The target is a leucine-rich repeat-containing N-terminal plant-type domain-containing protein from Selaginella moellendorffii.

Target sequence: MSRIDGYSLKDAQALVAFRATVWYDPLNIFASWHVTGVVGEHACNFKGVECDRNLYRIKYVDISGCQLRGIVPAVLGNITLAWGFNLSNNEFMGPIPRGFGRMPNLKYLDLSNNLLTGKEHLQHADLTISWQEACLPMLVGCVT

Starting minibinder: GVDLKDKRPVLTFWLKNGKPWVNVFIYEKGAKKPSEPYTFELDKSTTNILLLADETFELLNKL

Computed backbone of the complex, before any changes:
């Protein structure tokens, strides 16, 4: 078994754990977010997910505008190659997870228009942050 | 400090001469066009967007 195969499954398992912390999904966004735990599985066909085409590692997740209610869990920090997350325009609540701060490649994070709270030094969680040259994929959330 | 209650800040980072810089565009509730941006040179030598955001909010609080 290769390290690359194990990481693609680990990425997918982090998203399945995210699904487990979302208790209201009226548009059934997460219907495709499942794995059985078999080495070699990946999340690249999950709705809202784009992967690196060579490694099958998650680069970008866009589930914006999907009327989701839940918690954004720290386990998302295990998606170590991710460039960006667009979680905007939902009803996510709770704190911004520390996991985002440990993601070395993260260049885009849109948490705007949610019910998130700042807990430590982030006094305001209704925000969008990005590097200026970030080039986002053409993934489309539930509202376009 | 800058009051961000009921407002939506958008932070955009770039590097100039190896130092991170930030523009903060603030949207009022329901606005489609932001205010004039706040611009800062940041002290942290990192590319971690959450650490840079923390510094940015500290600077906005000191205004």
């Amino acid at each position: 078994m290769s390290r690359i195969d194990g990481y693609s499954l680990k990425d997918a398992q982090a998203l399945v754990a995210f699904r487990a912390t979302v208790w209201y999904d009226p548009l059934n966004i997460f219907a495709s977010w499942h794995v059985t735990g078999v080495v070699g599985e990946h999340a690249c066909n999950f709705k809202g997910v784009e992967c690196d085409r060579n490694l099958y590692r998650i680069k970008y997740v866009d589930i914006s505008g999907c009327q989701l209610r839940g918690i954004v869990p720290a386990v998302l920090g295990n998606i170590t190659l991710a460039w960006g997350f667009n979680l905007s325009n939902n009803e996510f609540m709770g704190p911004i997870p520390r996991g985002f701060g440990r993601m070395p490649n993260l260049k885009y994070l849109d948490l705007s228009n949610n019910l998130l709270t700042g807990k430590e030094h982030l006094q305001h969680a209704d925000l969008t942050i990005s590097w200026q040259e970030a080039c986002l994929p053409m993934l489309v959330g539930c509202v376009t | 400090g800058v009051d961000l209650k009921d407002k939506r800040p958008v932070l955009t980072f770039w590097l100039k001469n190896g130092k991170p810089w930030v523009n903060v565009f603030i949207y009022e509730k329901g606005a489609k066009k932001p205010s004039e941006p706040y611009t800062f040179e940041l002290d942290k030598s990192t590319t971690n967007i959450l650490l840079l955001a923390d510094e940015t909010f500290e600077l906005l609080n000191k205004l």

All structures and binding changes here are computed predictions, not measurements.

Should the binder with P to I at position 9, L to M at position 11 and L to F at position 50 be considered a gain-of-binding variant?

Result: Yes, it is predicted to gain binding. On the binder's first strand, I9 keeps proline's contacts with target L127 and T128, reaches H124, and adds a backbone hydrogen bond to D126, plausibly because isoleucine has the amide hydrogen that proline lacks. Binder M11 adds target L127 to its contact with I129. On the binder's helix, F50 still meets target F100, G101 and L122 and now reaches I96. No substitution can be credited alone, and all three pass into the parent, the design on which further changes are made.

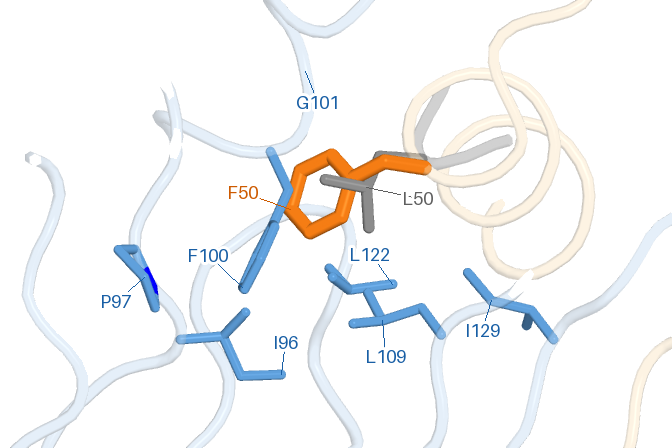
L to F at position 50, with the old side chain gray, the new one orange and target residues, including I96, F100 and L122, blue. Throughout, dashed lines are the polar contacts of just the one model drawn; the discussion ignores those that don't recur across predictions.

Would the variant with M to F at position 11 be a stronger or a weaker candidate for binding?

Result: Much weaker, the prediction suggests. Binder M11 lies against target L127 and I129 while its backbone pairs with T128 and S130. With phenylalanine, no reliable complex emerges. Since leucine and methionine both fit, a rigid ring may be too bulky here.

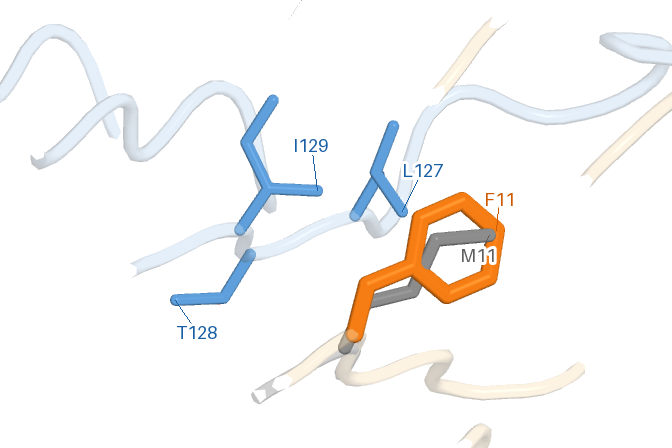
M to F at position 11, beside target L127, T128 and I129.

Do D to V at position 6, D to E at position 54 and E to A at position 58 compromise recognition of the target?

Result: Yes, predicted recognition is severely compromised. In the parent, loop residue D6 grazes target H124, while D54 and E58 on the helix meet target H121, E58 with a hydrogen bond. The variant cannot be placed with confidence. Alanine cannot supply that bond, but any of the three substitutions could be responsible.

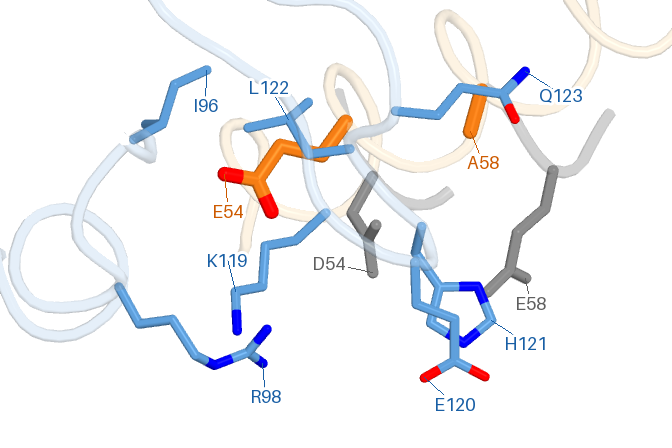
D to E at position 54 and E to A at position 58, overlaid on the parent's pose near target H121, L122 and Q123.

If N to D at position 48 were made, would binding suffer?

Result: Yes, binding is expected to suffer greatly. Binder N48, just before the helix, touches target G101 and hydrogen-bonds to the backbone of M103. Aspartate is nearly the same size, yet gives no dependable pose. The site probably wants a small, neutral hydrogen-bond donor, which a carboxylate is not.

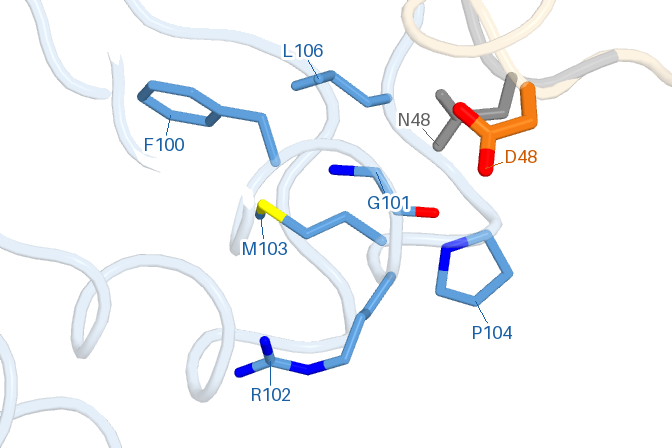
N to D at position 48, overlaid on the parent's pose near target F100, G101 and M103.

Should F to Y at position 25 count as a gain-of-binding substitution?

Result: Yes, it gains binding in the model. Neither ring, on the binder's second strand, makes a lasting contact with the target, and binder V10 loses its contact with target T128. The contacts do not explain the gain. Y25 joins the parent.

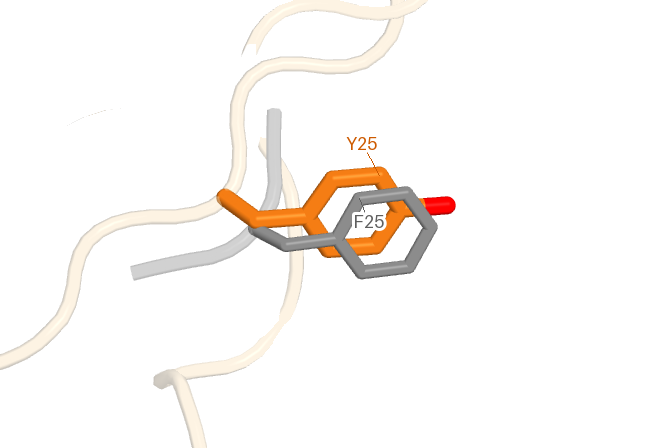
F to Y at position 25, with no target residue near enough to be drawn.

Would F to V at position 13 with T to V at position 47 make a stronger or a weaker candidate?

Result: Far weaker, by the prediction. On the first strand, binder F13 presses against target I129 and W131, and in a loop, binder T47 touches W131 and bonds to it through its own backbone. The variant finds no convincing placement. Valine may be too small to replace the ring, though this variant cannot separate the two substitutions.

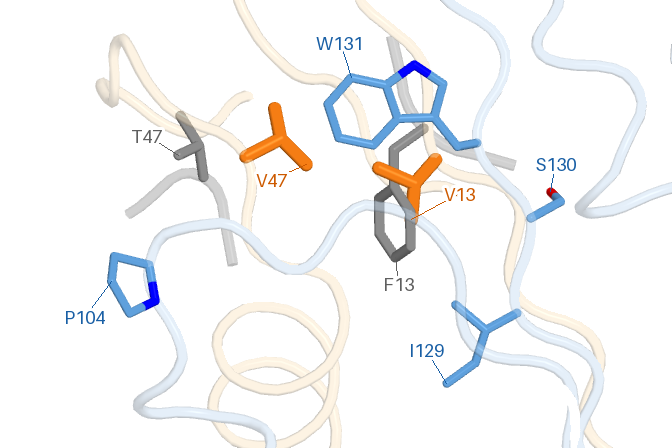
F to V at position 13 and T to V at position 47, near target P104, I129 and W131.

Does R to K at position 8 compromise recognition?

Result: No, predicted recognition is essentially unaffected. At the start of the first strand, lysine rests against target D126 as arginine does, keeping a positive charge beside an acidic residue. Binder F50 picks up target H121, and binder D54 bonds to the backbone of target L122, without evident benefit. The parent keeps R8.

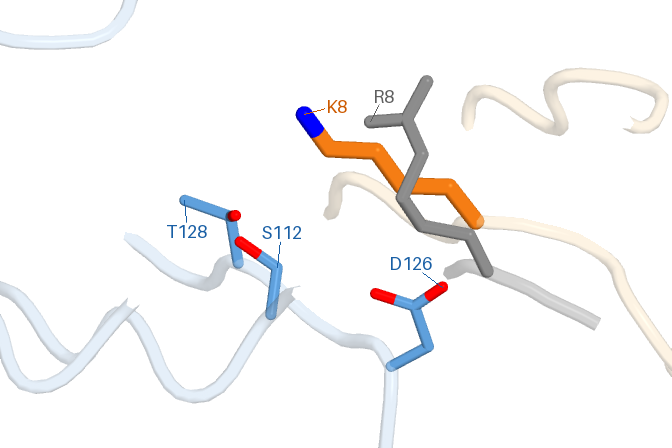
R to K at position 8, beside target S112, D126 and T128.

If F to I at position 13 were made, would binding suffer?

Result: Yes, modelled binding suffers badly. Here only the ring lying against target I129 and W131 is replaced, and that is enough to leave the pose uncertain. Isoleucine is hydrophobic and suits a strand, so what is missing is probably the broad aromatic surface.

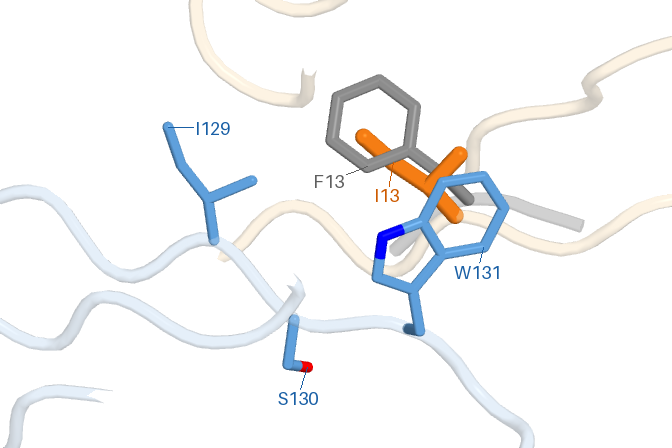
F to I at position 13, beside target I129, S130 and W131.

Should K to R at position 5, R to F at position 8 and L to F at position 52 together be considered a gain-of-binding variant?

Result: No, a large loss is predicted. Binder loop position 5 has no consistent target contact either way. F8 meets target D126 and S112 but carries no charge, and F52 on the binder's helix still touches target W131. Meanwhile, binder T47 loses both its bond and its packing with W131, and binder I49 loses target S130. Crowding around W131 or the lost charge could be to blame. The parent is unchanged.

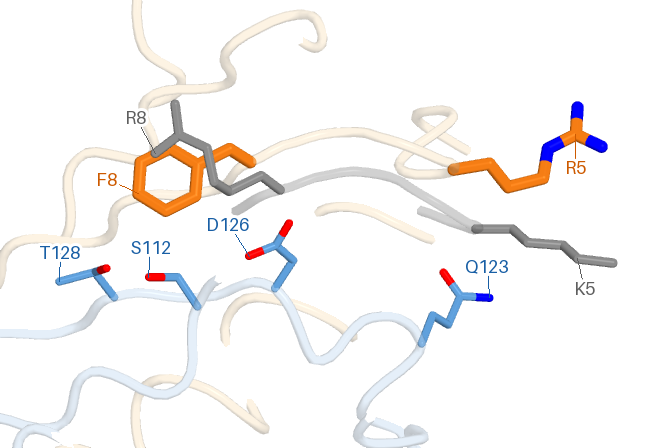
R to F at position 8 and K to R at position 5, near target S112, Q123 and D126.

Would the variant with N to W at position 48 be a stronger or a weaker candidate?

Result: Much weaker, it seems from the model. In this parent, N48 hydrogen-bonds to the backbones of both target F100 and M103. Tryptophan yields no trustworthy complex. It can donate a hydrogen bond, but is likely too large to sit where asparagine does.

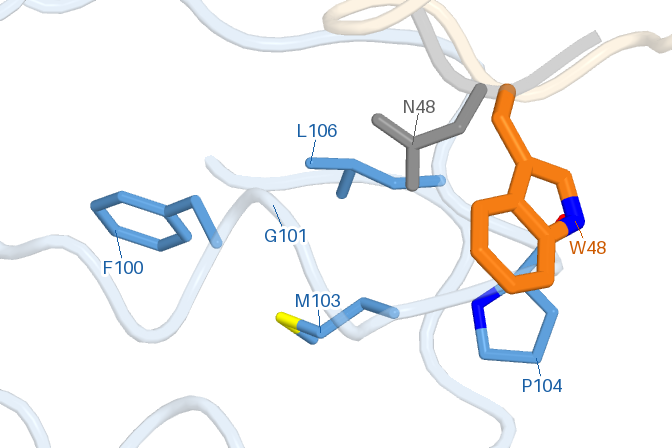
N to W at position 48, near target F100, G101 and M103.

Does I to Y at position 49 compromise recognition of the target?

Result: Yes, computed recognition falls sharply. Binder I49, at the start of the helix, is surrounded by target L106, K107, Y108, I129, S130 and W131. With tyrosine the model settles on no clear arrangement, suggesting that this pocket cannot take a long ring with a polar tip.

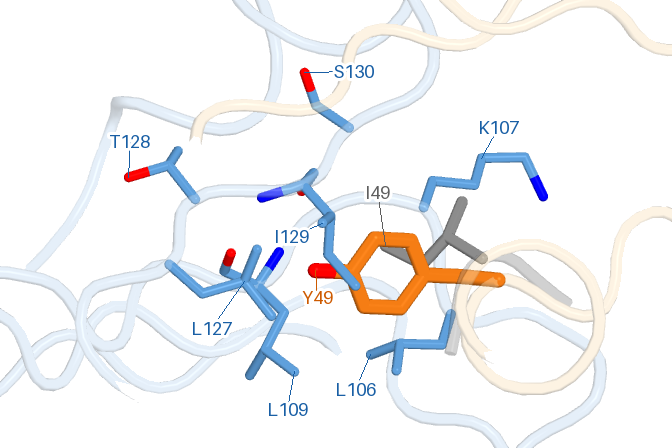
I to Y at position 49, overlaid on the parent's pose near target L106, K107 and I129.

If I to E at position 49 were made, would binding suffer?

Result: Yes, binding is predicted to suffer heavily. Isoleucine nestles among target L106, I129 and W131, whereas glutamate gives no reliable pose. Burying a charge in such nonpolar surroundings is probably too costly, even with target K107 nearby.

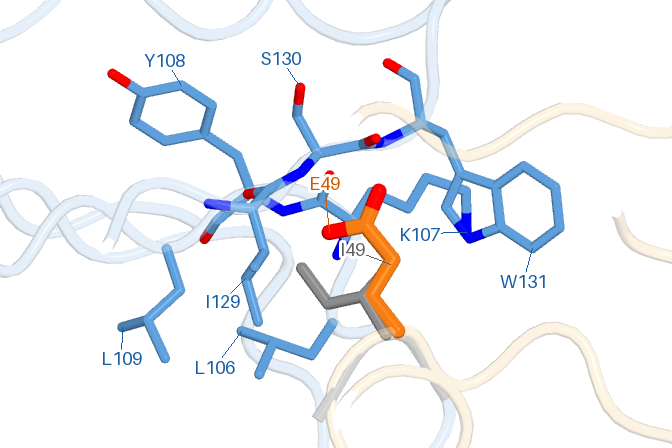
I to E at position 49, overlaid on the parent's pose near target L106, K107, I129 and W131.

Should T to I at position 12 count as a gain-of-binding substitution?

Result: Yes, a gain is predicted. On the first strand, isoleucine lies against target Q132 just as threonine does, so no new contact accounts for it. Keeping a branched, strand-friendly shape while adding nonpolar surface may help. I12 is carried forward.

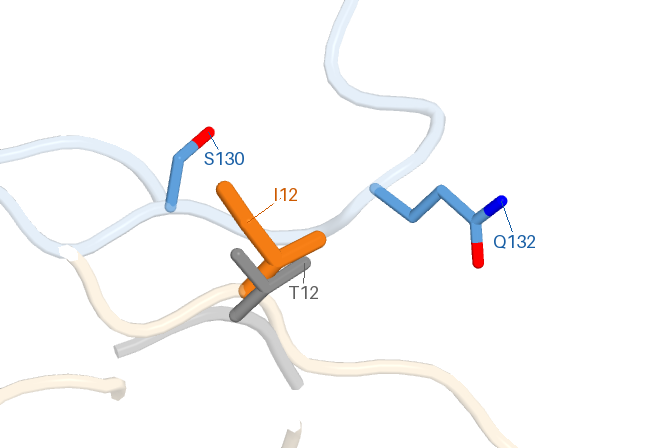
T to I at position 12, beside target S130 and Q132.

Would W to Y at position 14 with D to L at position 54 make a stronger or a weaker candidate?

Result: Stronger, the model suggests. On the first strand, W14 only brushes target W131 and Q132, whereas Y14 settles against Q132. On the helix, L54 keeps the contact with target H121 and adds L122, a natural partner for a hydrophobic side chain. Binder V10 and Y25 now reach target V140, and binder I12 reaches target C135, while binder T47 and F57 stop packing against target W131 and Q123, respectively. Wider nonpolar contact may explain the gain, though neither substitution is tested alone. Both join the parent.

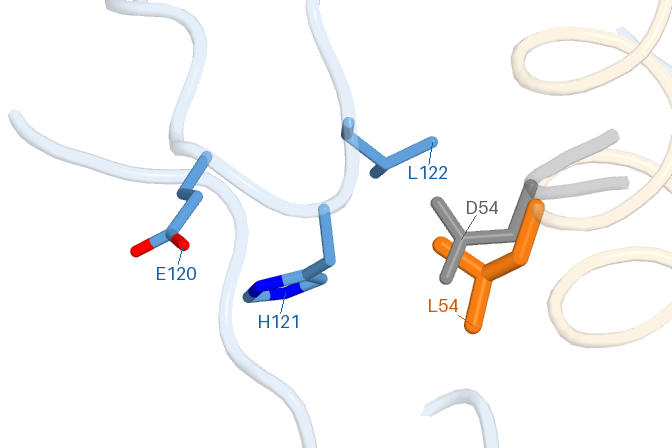
D to L at position 54, beside target E120, H121 and L122.

Does F to Q at position 13 compromise recognition?

Result: Yes, recognition is expected to be badly compromised. Binder F13 covers target I129 and W131 while its backbone pairs with S130 and Q132. Glutamine could in principle keep those backbone bonds, yet no credible complex forms. As with valine and isoleucine, losing the ring is the likely cause.

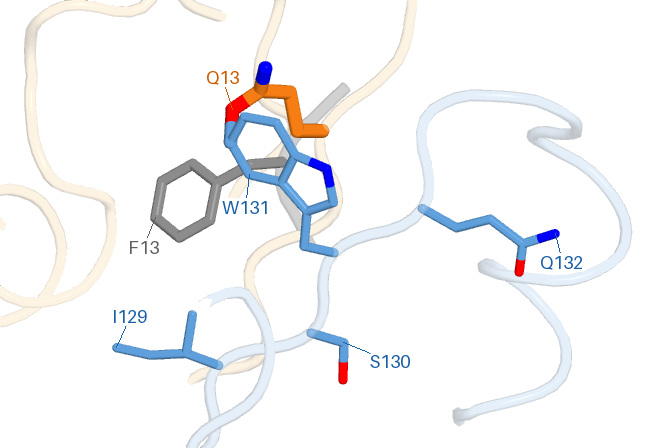
F to Q at position 13, beside target I129, W131 and Q132.

If I to Q at position 9 were made, would binding suffer?

Result: Yes, predicted binding drops steeply. Binder I9 lies against target H124 and L127 and bonds to the backbones of D126 and T128. The glutamine variant cannot be placed reliably, although it too has a backbone amide hydrogen. Since proline is tolerated in the starting design, a nonpolar side chain seems to matter more than that extra bond.

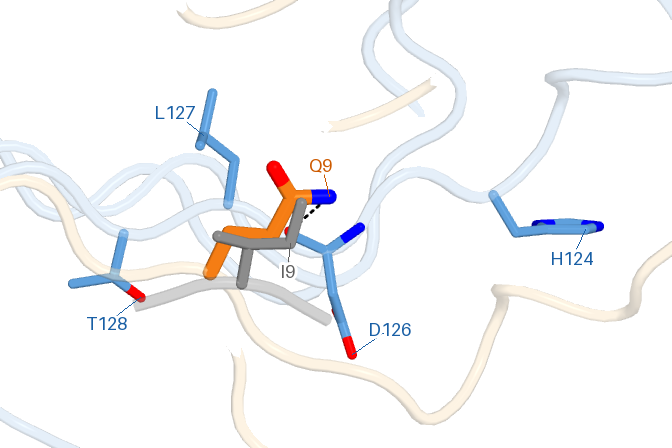
I to Q at position 9, beside target H124, D126, L127 and T128.

The best design overall carries I9, M11, I12, Y14, Y25, F50 and L54. It is predicted to bind far better than the starting minibinder, and its interface is modelled with confidence.

Final minibinder: GVDLKDKRIVMIFYLKNGKPWVNVYIYEKGAKKPSEPYTFELDKSTTNIFLLALETFELLNKL

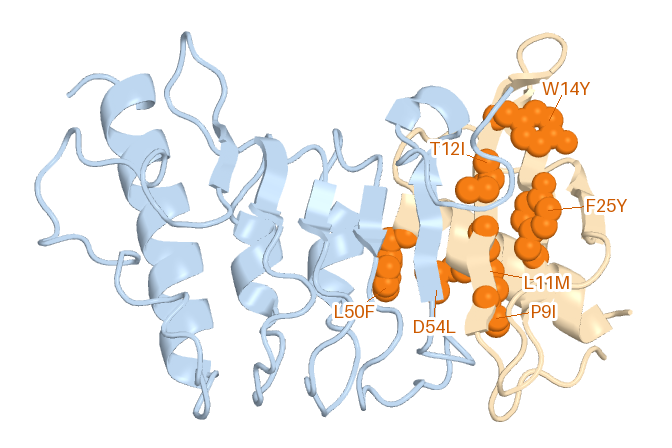
The whole final complex, with the target pale blue, the binder pale orange and the side chains that differ from the start as orange spheres.

What, then, does this target want? The predictions favor a binder strand that pairs with the target backbone from D126 to Q132 and covers target L127, I129 and W131 with hydrophobic side chains: isoleucine at binder position 9, a flexible methionine at 11 and phenylalanine at 13. Alongside it, they favor a helix with isoleucine at 49 in the pocket by target L106, and nonpolar residues at 50, 54 and 57 around target L122. Just before that helix, asparagine at 48 bonds to the target backbone. Binder I12 and Y25 each improve the prediction alone, whereas I9, M11, Y14, F50 and L54 are supported only in combination, and position 8 accepts arginine or lysine.

The predictions argue against removing the ring at binder position 13, adding a ring at 11, 48 or 49, placing a negative charge at 48 or 49, or putting polar glutamine at 9.